The target was a translation initiation factor eIF-2B subunit alpha-like protein from Prostigmata, possibly a single domain of it: MKYSIVEVKEEIKKRGNQFRRQVISCKDKVAKLAHPFISDRSVILVNSKSTIVYKTLCEAAQSHKRFTVFVTQSSVDNSGEIMLEWLKKKGIECNLILDSAIGYYMEKVDLVLTGAEGVLENGGIINKIGTYPLALCAKAMNKPFYVLVESFKFARLYLLNQDDIPQRIKCKHSANPIVDYTPPAFITLLLTNLGSLTTAAVSDVLMQLYL

The starting design was a 72-residue minibinder: SKEKEIKEFEAARKALQEFIEQMESDGYANTLFGIELKSLDKRLERAIKNGSSKKEIMEILYEVLDSFSKYL

Backbone model:
Amino acid sequence: MKYSIVEVKEEIKKRGNQFRRQVISCKDKVAKLAHPFISDRSVILVNSKSTIVYKTLCEAAQSHKRFTVFVTQSSVDNSGEIMLEWLKKKGIECNLILDSAIGYYMEKVDLVLTGAEGVLENGGIINKIGTYPLALCAKAMNKPFYVLVESFKFARLYLLNQDDIPQRIKCKHSANPIVDYTPPAFITLLLTNLGSLTTAAVSDVLMQLYL
Amino acid sequence: SKEKEIKEFEAARKALQEFIEQMESDGYANTLFGIELKSLDKRLERAIKNGSSKKEIMEILYEVLDSFSKYL
């Protein structure tokens, strides 16, 4: 159905309000779902800074689990240093590692946790640069790779490769990309406020959320 | 009238800008959705300022609604 210009304005307001309602409390719901996947005495690798991963680690610590976190630096912006500071303030044992050291540490890792900037129709993700090599390494060494993500980040978008990432989100202020694409084959589960989902289930979830 | 149309285009753009500002305030602006909407806002701004046709401006506005559909 086509809208008049007055109707488009009102529809923008309506959809904006709907989005805001969906966002409230999603991170806490994901943290409650996801923290049981963290075992006592486990070693966890996280990619850079993610508020949803941080909240999940805090929830696990409040549940009396002791674990060690390796945080990638993310040399593109050093945001892993911020995540390290957050974890230290909570008394969580953590170490900053070079992005290039993920293979060195992966043998010790029990589980990889990451956020996402978007979940695609095929269940793959777009996230901060460094996510795809982390997923590759985890797959090669048979480590679970969980994506913690709010349902409002599910997108009706389909990518085949890194070149398909829209240019406007790929390279912001540098020749180097700031995001990458991780295909669904490298993702163990999507842990969401709607429940834990296989990547294959994302198409059905999108139909229910957006149609 | 053309003057009325331009005011209506600006009102629609203002609604989009208000949502983008709210996303920035709430910390969601760097999501795929936030980046897409900011790009569409810049395209909309240029189209209005350059005096683009109603058809061209409405196509950008429909892309805004489609963007919401992707993420709602």

In the starting model, binder helices 1 and 3 lay along a target helix that presents hydrophobic I5, V8, I12 and F19 among basic K9, K13, R15 and R20. The binder's first loop and helix 2 reached a neighboring target surface around E117, F152 and I169. All structures here, and all verdicts on binding, were computed rather than measured.

Each mutant was compared with its parent, the best design up to that point. Residues belong to the binder unless marked as the target's.

## Mutant 1: positions 8 and 65

E8->L + L65->F was predicted to be harmless, and the parent stayed. On helix 1, leucine touched target I5 as glutamate had. On helix 3, phenylalanine kept leucine's contacts with target Y3, V8, E11, I12 and R15. Packing on target I12 shifted from V64 and F68 to L16, so the extra bulk seemed only to redistribute contacts.

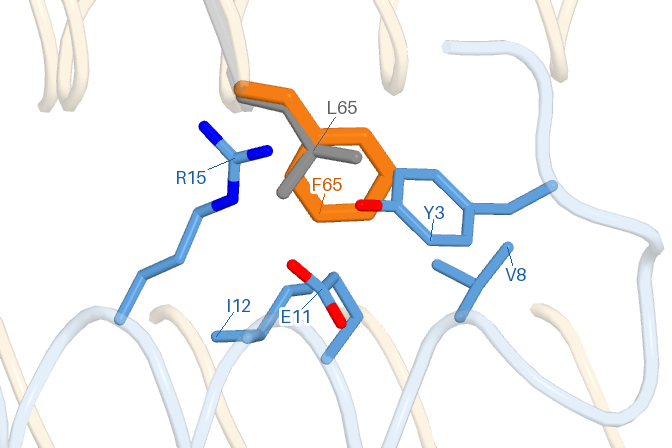
L65->F beside target Y3, V8, E11, I12 and R15, with the old side chain overlaid in gray, the new one in orange and the target in blue. In every panel, a dashed line is a polar contact in that particular model; some don't hold up in repeat predictions, and the text doesn't count them.

## Mutant 2: positions 9 and 33

F9->L + F33->L came out level in the prediction and was not kept. L9 on helix 1 still met target I5, and L33 on helix 2 still met target F19. Neither hydrophobic contact appeared to need an aromatic ring.

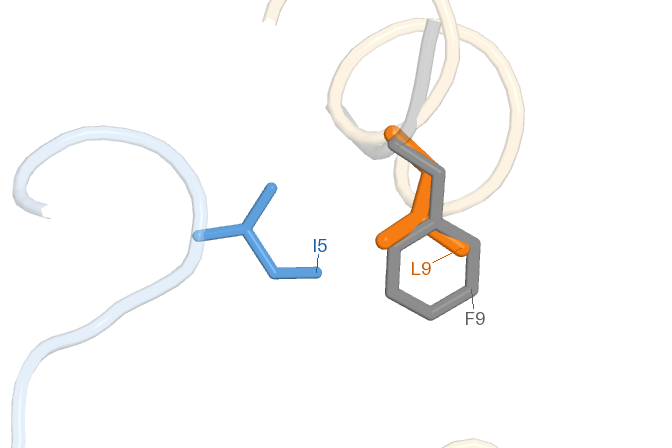
F9->L next to target I5.

## Mutant 3: positions 12 and 62

A12->Q + Y62->I left predicted binding about the same, so the parent stood. Alanine on helix 1 had rested against target K9; glutamine reached both I5 and K9 and hydrogen-bonded to their backbone. On helix 3, isoleucine gave up tyrosine's hold on target K2 and Y3. The two effects may have canceled.

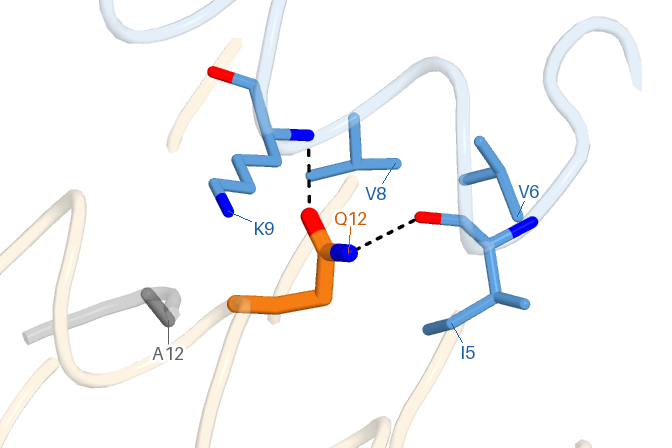
A12->Q with target I5, V6, V8 and K9.

## Mutant 4: positions 39 and 69

S39->Q + S69->Q was neutral in the prediction and was set aside. Helix 2 lost the faint contact between S39 and target R168. On helix 3, S69's hydrogen bond to target R15 dwindled to a graze. Neither serine contact seemed essential.

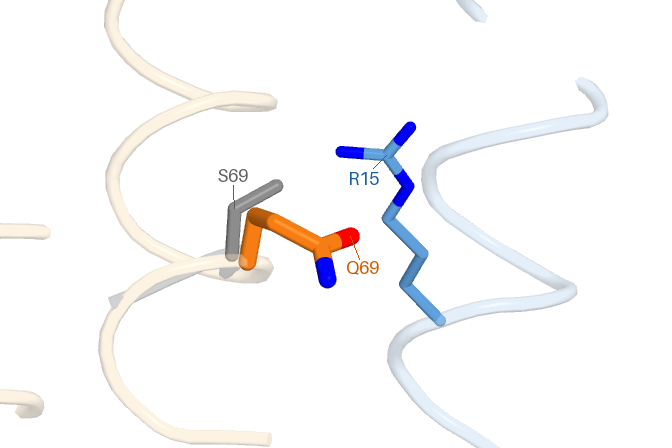
S69->Q, superimposed beside target R15.

## Mutant 5: positions 19 and 31

F19->E + T31->S was a better predicted binder and became the parent. The phenylalanine on helix 1 had lain against target G16 and F19. Glutamate kept the first contact and formed a salt bridge with target R20, while the loop's S31 touched target K153 as threonine had. Nearby, Y28 gained packing on target F19 and a hydrogen bond to target E150. Charge pairing plausibly helped, though neither mutation was tested alone.

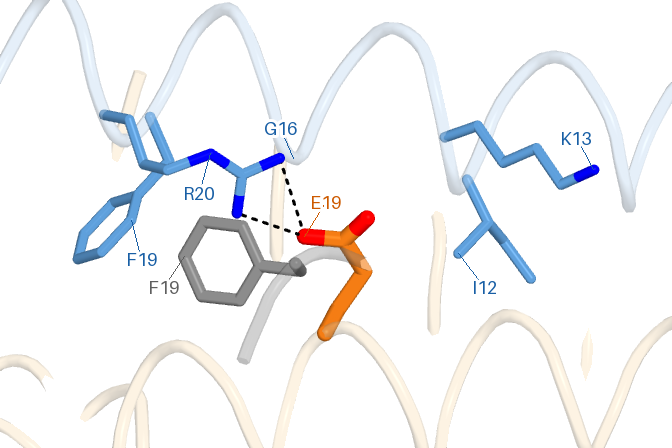
F19->E among target I12, K13, G16, F19 and R20.

## Mutant 6: positions 33 and 72

F33->Y + L72->R was a predicted loss and was dropped. Tyrosine no longer held target F19. At the C terminus, leucine had nestled against target R15, Q18 and F19, whereas arginine turned toward target Q208 and L209, bonding to their backbone. Both replacements were more polar, which may suit the surface around target F19 poorly.

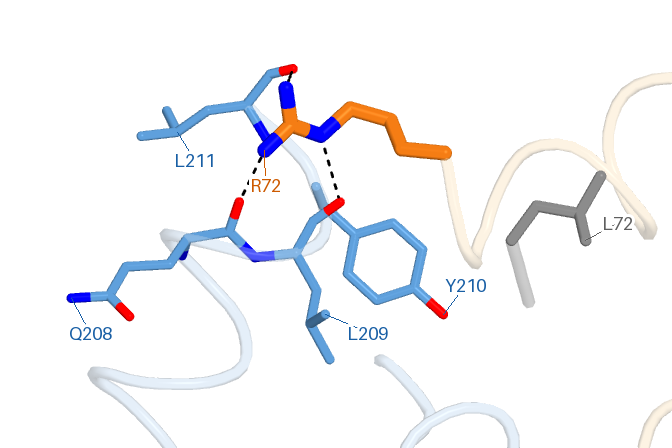
L72->R, superimposed near target Q208, L209, Y210 and L211.

## Mutant 7: positions 61 and 71

L61->R + Y71->D came out far behind in the prediction and was discarded. In the parent, these helix 3 residues touched target V8 and Y210, respectively. The mutant could not be placed reliably on the target, so its contacts are unknown. Putting charges against hydrophobic side chains is one likely cost.

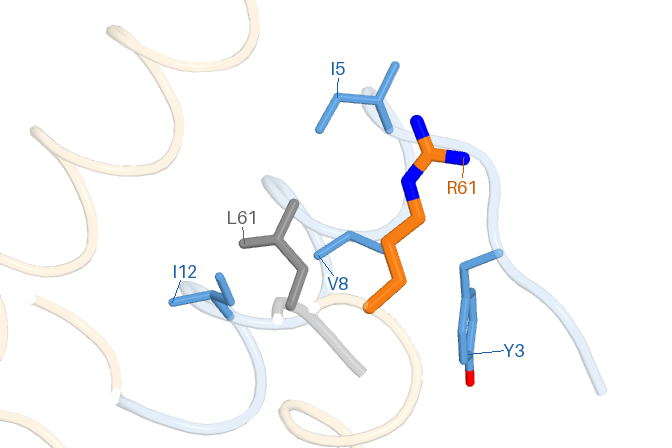
L61->R laid onto the parent's pose, with target Y3, I5, V8 and I12.

## Mutant 8: positions 32 and 71

L32->V + Y71->L made little predicted difference, leaving the parent in place. By now, L32 on helix 2 sat against target F154, A155, R156 and Y210. Valine stayed there, adding a backbone hydrogen bond with target F154. L71 traded target Y210 for target F19 and F152, suggesting that another hydrophobic residue could find alternative partners.

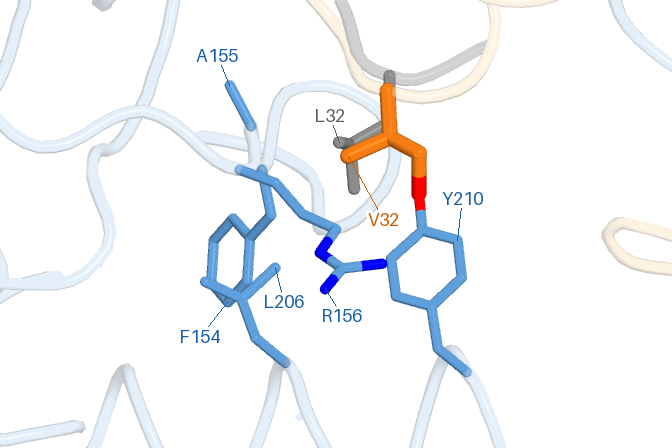
L32->V with target F154, A155, R156, L206 and Y210.

## Mutant 9: positions 11 and 32

A11->E + L32->Q was predicted to be helpful, and both mutations were carried forward. On helix 1, alanine had only brushed target K9, but glutamate formed a salt bridge with it. Glutamine kept most of leucine's packing and hydrogen-bonded to the target backbone at F154 and R156. Valine had made the first of those bonds without a net gain, so the second bond or the salt bridge may have mattered more.

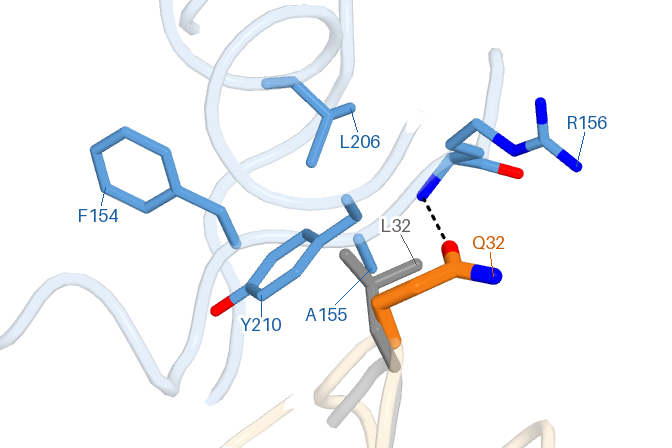
L32->Q with target F154, A155, R156, L206 and Y210.

## Mutant 10: positions 30 and 61

N30->Y + L61->A came out ahead in the prediction and became the parent. In the loop, asparagine had touched target I169. Tyrosine spread across target E117, I126, I165, P166, R168 and V179 and hydrogen-bonded to the backbone of P166. A broad ring with a polar tip seems well suited to this mixed surface, although the second mutation may share the credit. A61 still reached target V8, and F68 regained contact with target I12.

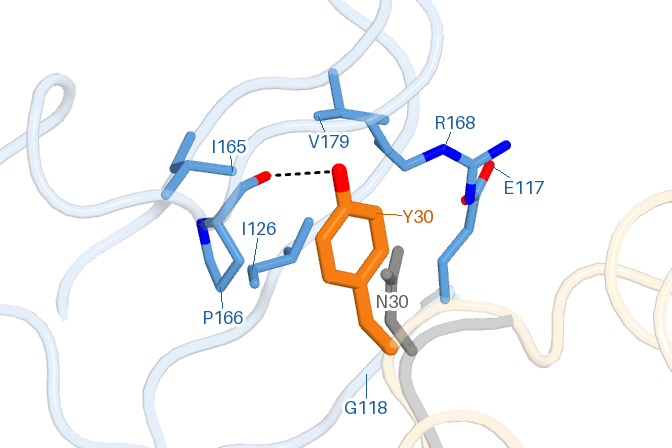
N30->Y among target E117, G118, I126, I165, P166, R168 and V179.

## Mutant 11: positions 31 and 32

S31->K + Q32->M was a much poorer predicted binder and was not kept. Lysine left target K153 for a salt bridge with target E117. Methionine moved to target I169, losing glutamine's hydrogen bonds. Y28 also let go of target F19, V23 and E150, with Y30 taking over the first two. The new salt bridge apparently could not pay for the rearranged loop.

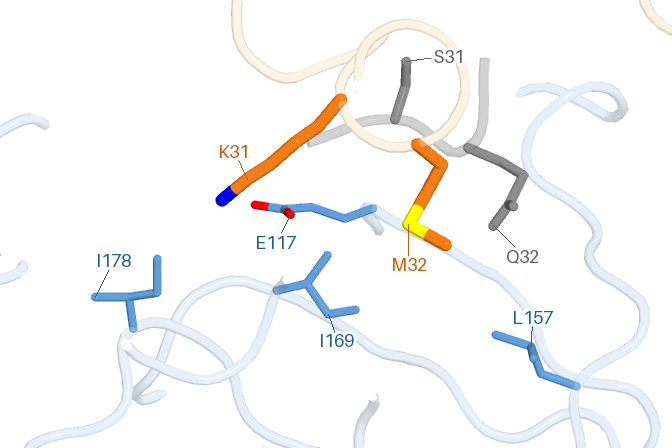
S31->K + Q32->M, superimposed near target E117, L157, I169 and I178.

## Mutant 12: positions 12 and 68

A12->G + F68->L brought a large predicted loss, and the parent stayed. Alanine had packed against target I5 and K9, while glycine hardly reached the target. On helix 3, leucine kept phenylalanine's contacts with target I12 and R15 but missed G16. Both mutations removed packing, and glycine may also have loosened helix 1.

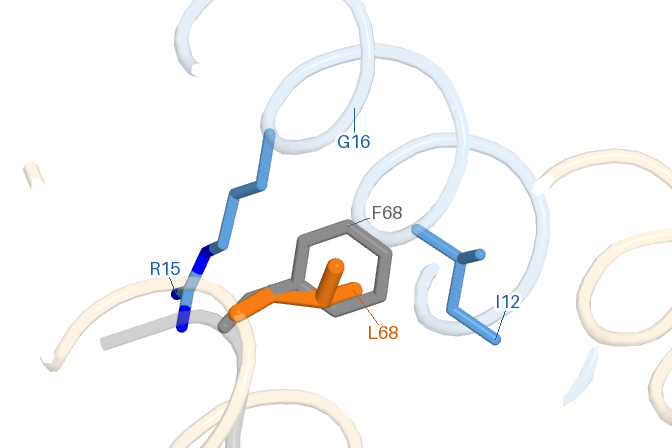
F68->L beside target I12, R15 and G16.

## Mutant 13: positions 66 and 71

D66->S + Y71->N was predicted to be very harmful and was dropped. Neither new helix 3 residue held a steady target contact. D66 had merely skimmed target R15, whereas Y71 had packed against target Y210. Losing the ring is the likelier cause, consistent with the earlier mutants carrying aspartate or leucine there.

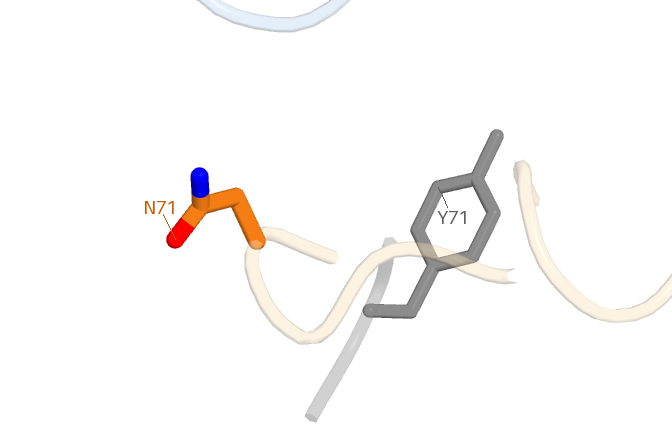
Y71->N superimposed, with no target residue near enough to draw.

## Mutant 14: positions 15 and 28

A15->P + Y28->M fell far behind in the prediction and was discarded. The loop's Y28 had covered target F19, V23, F152 and K153 and hydrogen-bonded to target E150; methionine only grazed target E117. The binder shifted, moving position 15 from target K13 to target G16, N17 and R20 and breaking E11's salt bridge. Proline may have distorted helix 1, compounding the loss of the ring.

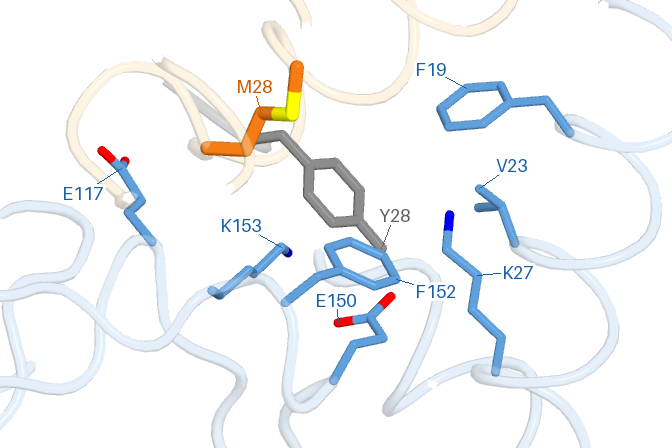
Y28->M with target F19, V23, K27, E117, E150, F152 and K153.

## Mutant 15: positions 28 and 68

Y28->H + F68->L was a poorer predicted binder, so the parent stood. Histidine preserved tyrosine's contacts, including the hydrogen bond to target E150, while L68 again missed target G16. That casts suspicion on position 68, since a target glycine leaves room that a large ring can fill. The smaller histidine may have contributed too.

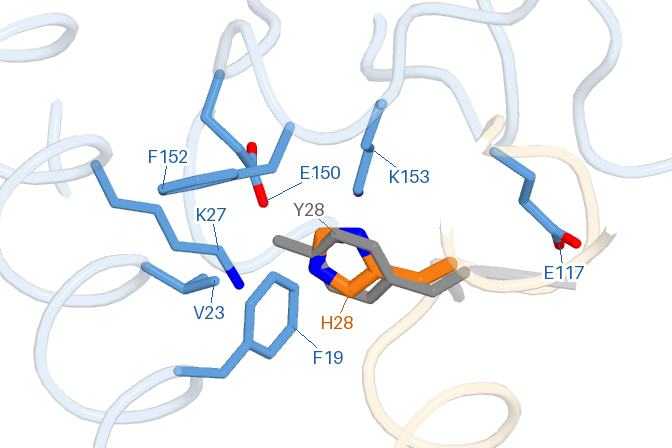
Y28->H with target F19, V23, K27, E117, E150, F152 and K153.

## Mutant 16: positions 30 and 68

Y30->I + F68->V produced a steep predicted loss and was not kept. Isoleucine touched target E117, G118, I126 and I169, but lacked tyrosine's wider reach and its hydrogen bond to target P166. Valine retained only target R15. Both branched side chains were probably too short to replace the rings.

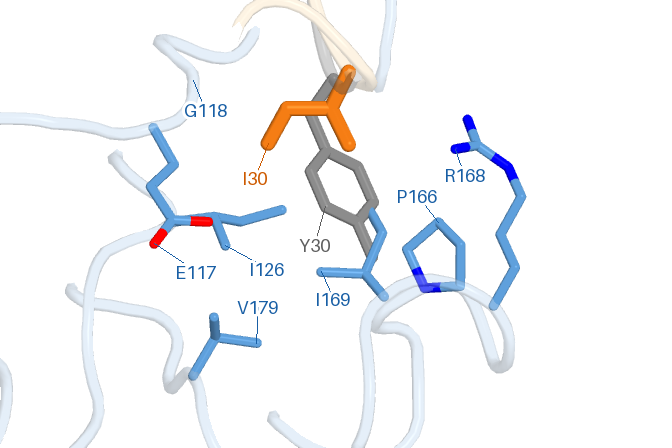
Y30->I among target E117, G118, I126, P166, R168, I169 and V179.

## What the target wants

Mutant 10 was the best design overall, a far better predicted binder than the start, with a confidently modeled interface. It carried A11->E + F19->E + N30->Y + T31->S + L32->Q + L61->A.

Its sequence was: SKEKEIKEFEEARKALQEEIEQMESDGYAYSQFGIELKSLDKRLERAIKNGSSKKEIMEIAYEVLDSFSKYL

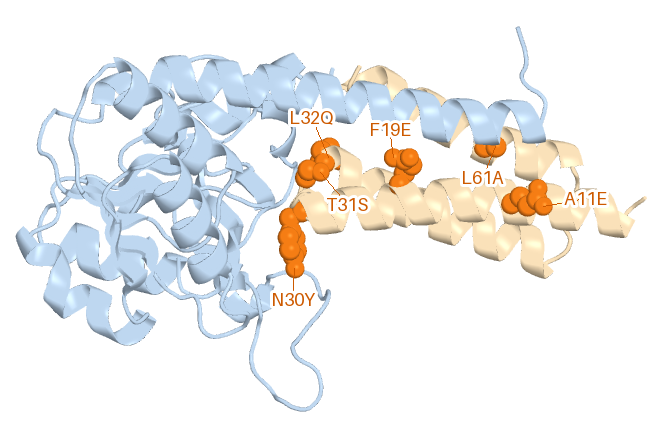
The final complex, with the target in pale blue, the binder in pale orange and the side chains that differ from the start as orange spheres.

The predictions favored hydrophobic cover along the target helix, supplied by residues including F33, L65, F68 and L72, with glutamates at 11 and 19 pairing with target K9 and R20. On the neighboring surface, they favored tyrosines at 28 and 30 that both pack and hydrogen-bond, glutamine at 32 against the target backbone, and a hydrophobic residue at 71. Leucine sufficed at 9 and 33, as did alanine at 61.

Because mutations came in pairs, these individual preferences remain inferences. The predictions argued against shrinking the rings at 28, 30 or 68, placing strongly polar residues at 71 or 72, combining lysine at 31 with methionine at 32, and putting glycine or proline into the binding face of helix 1.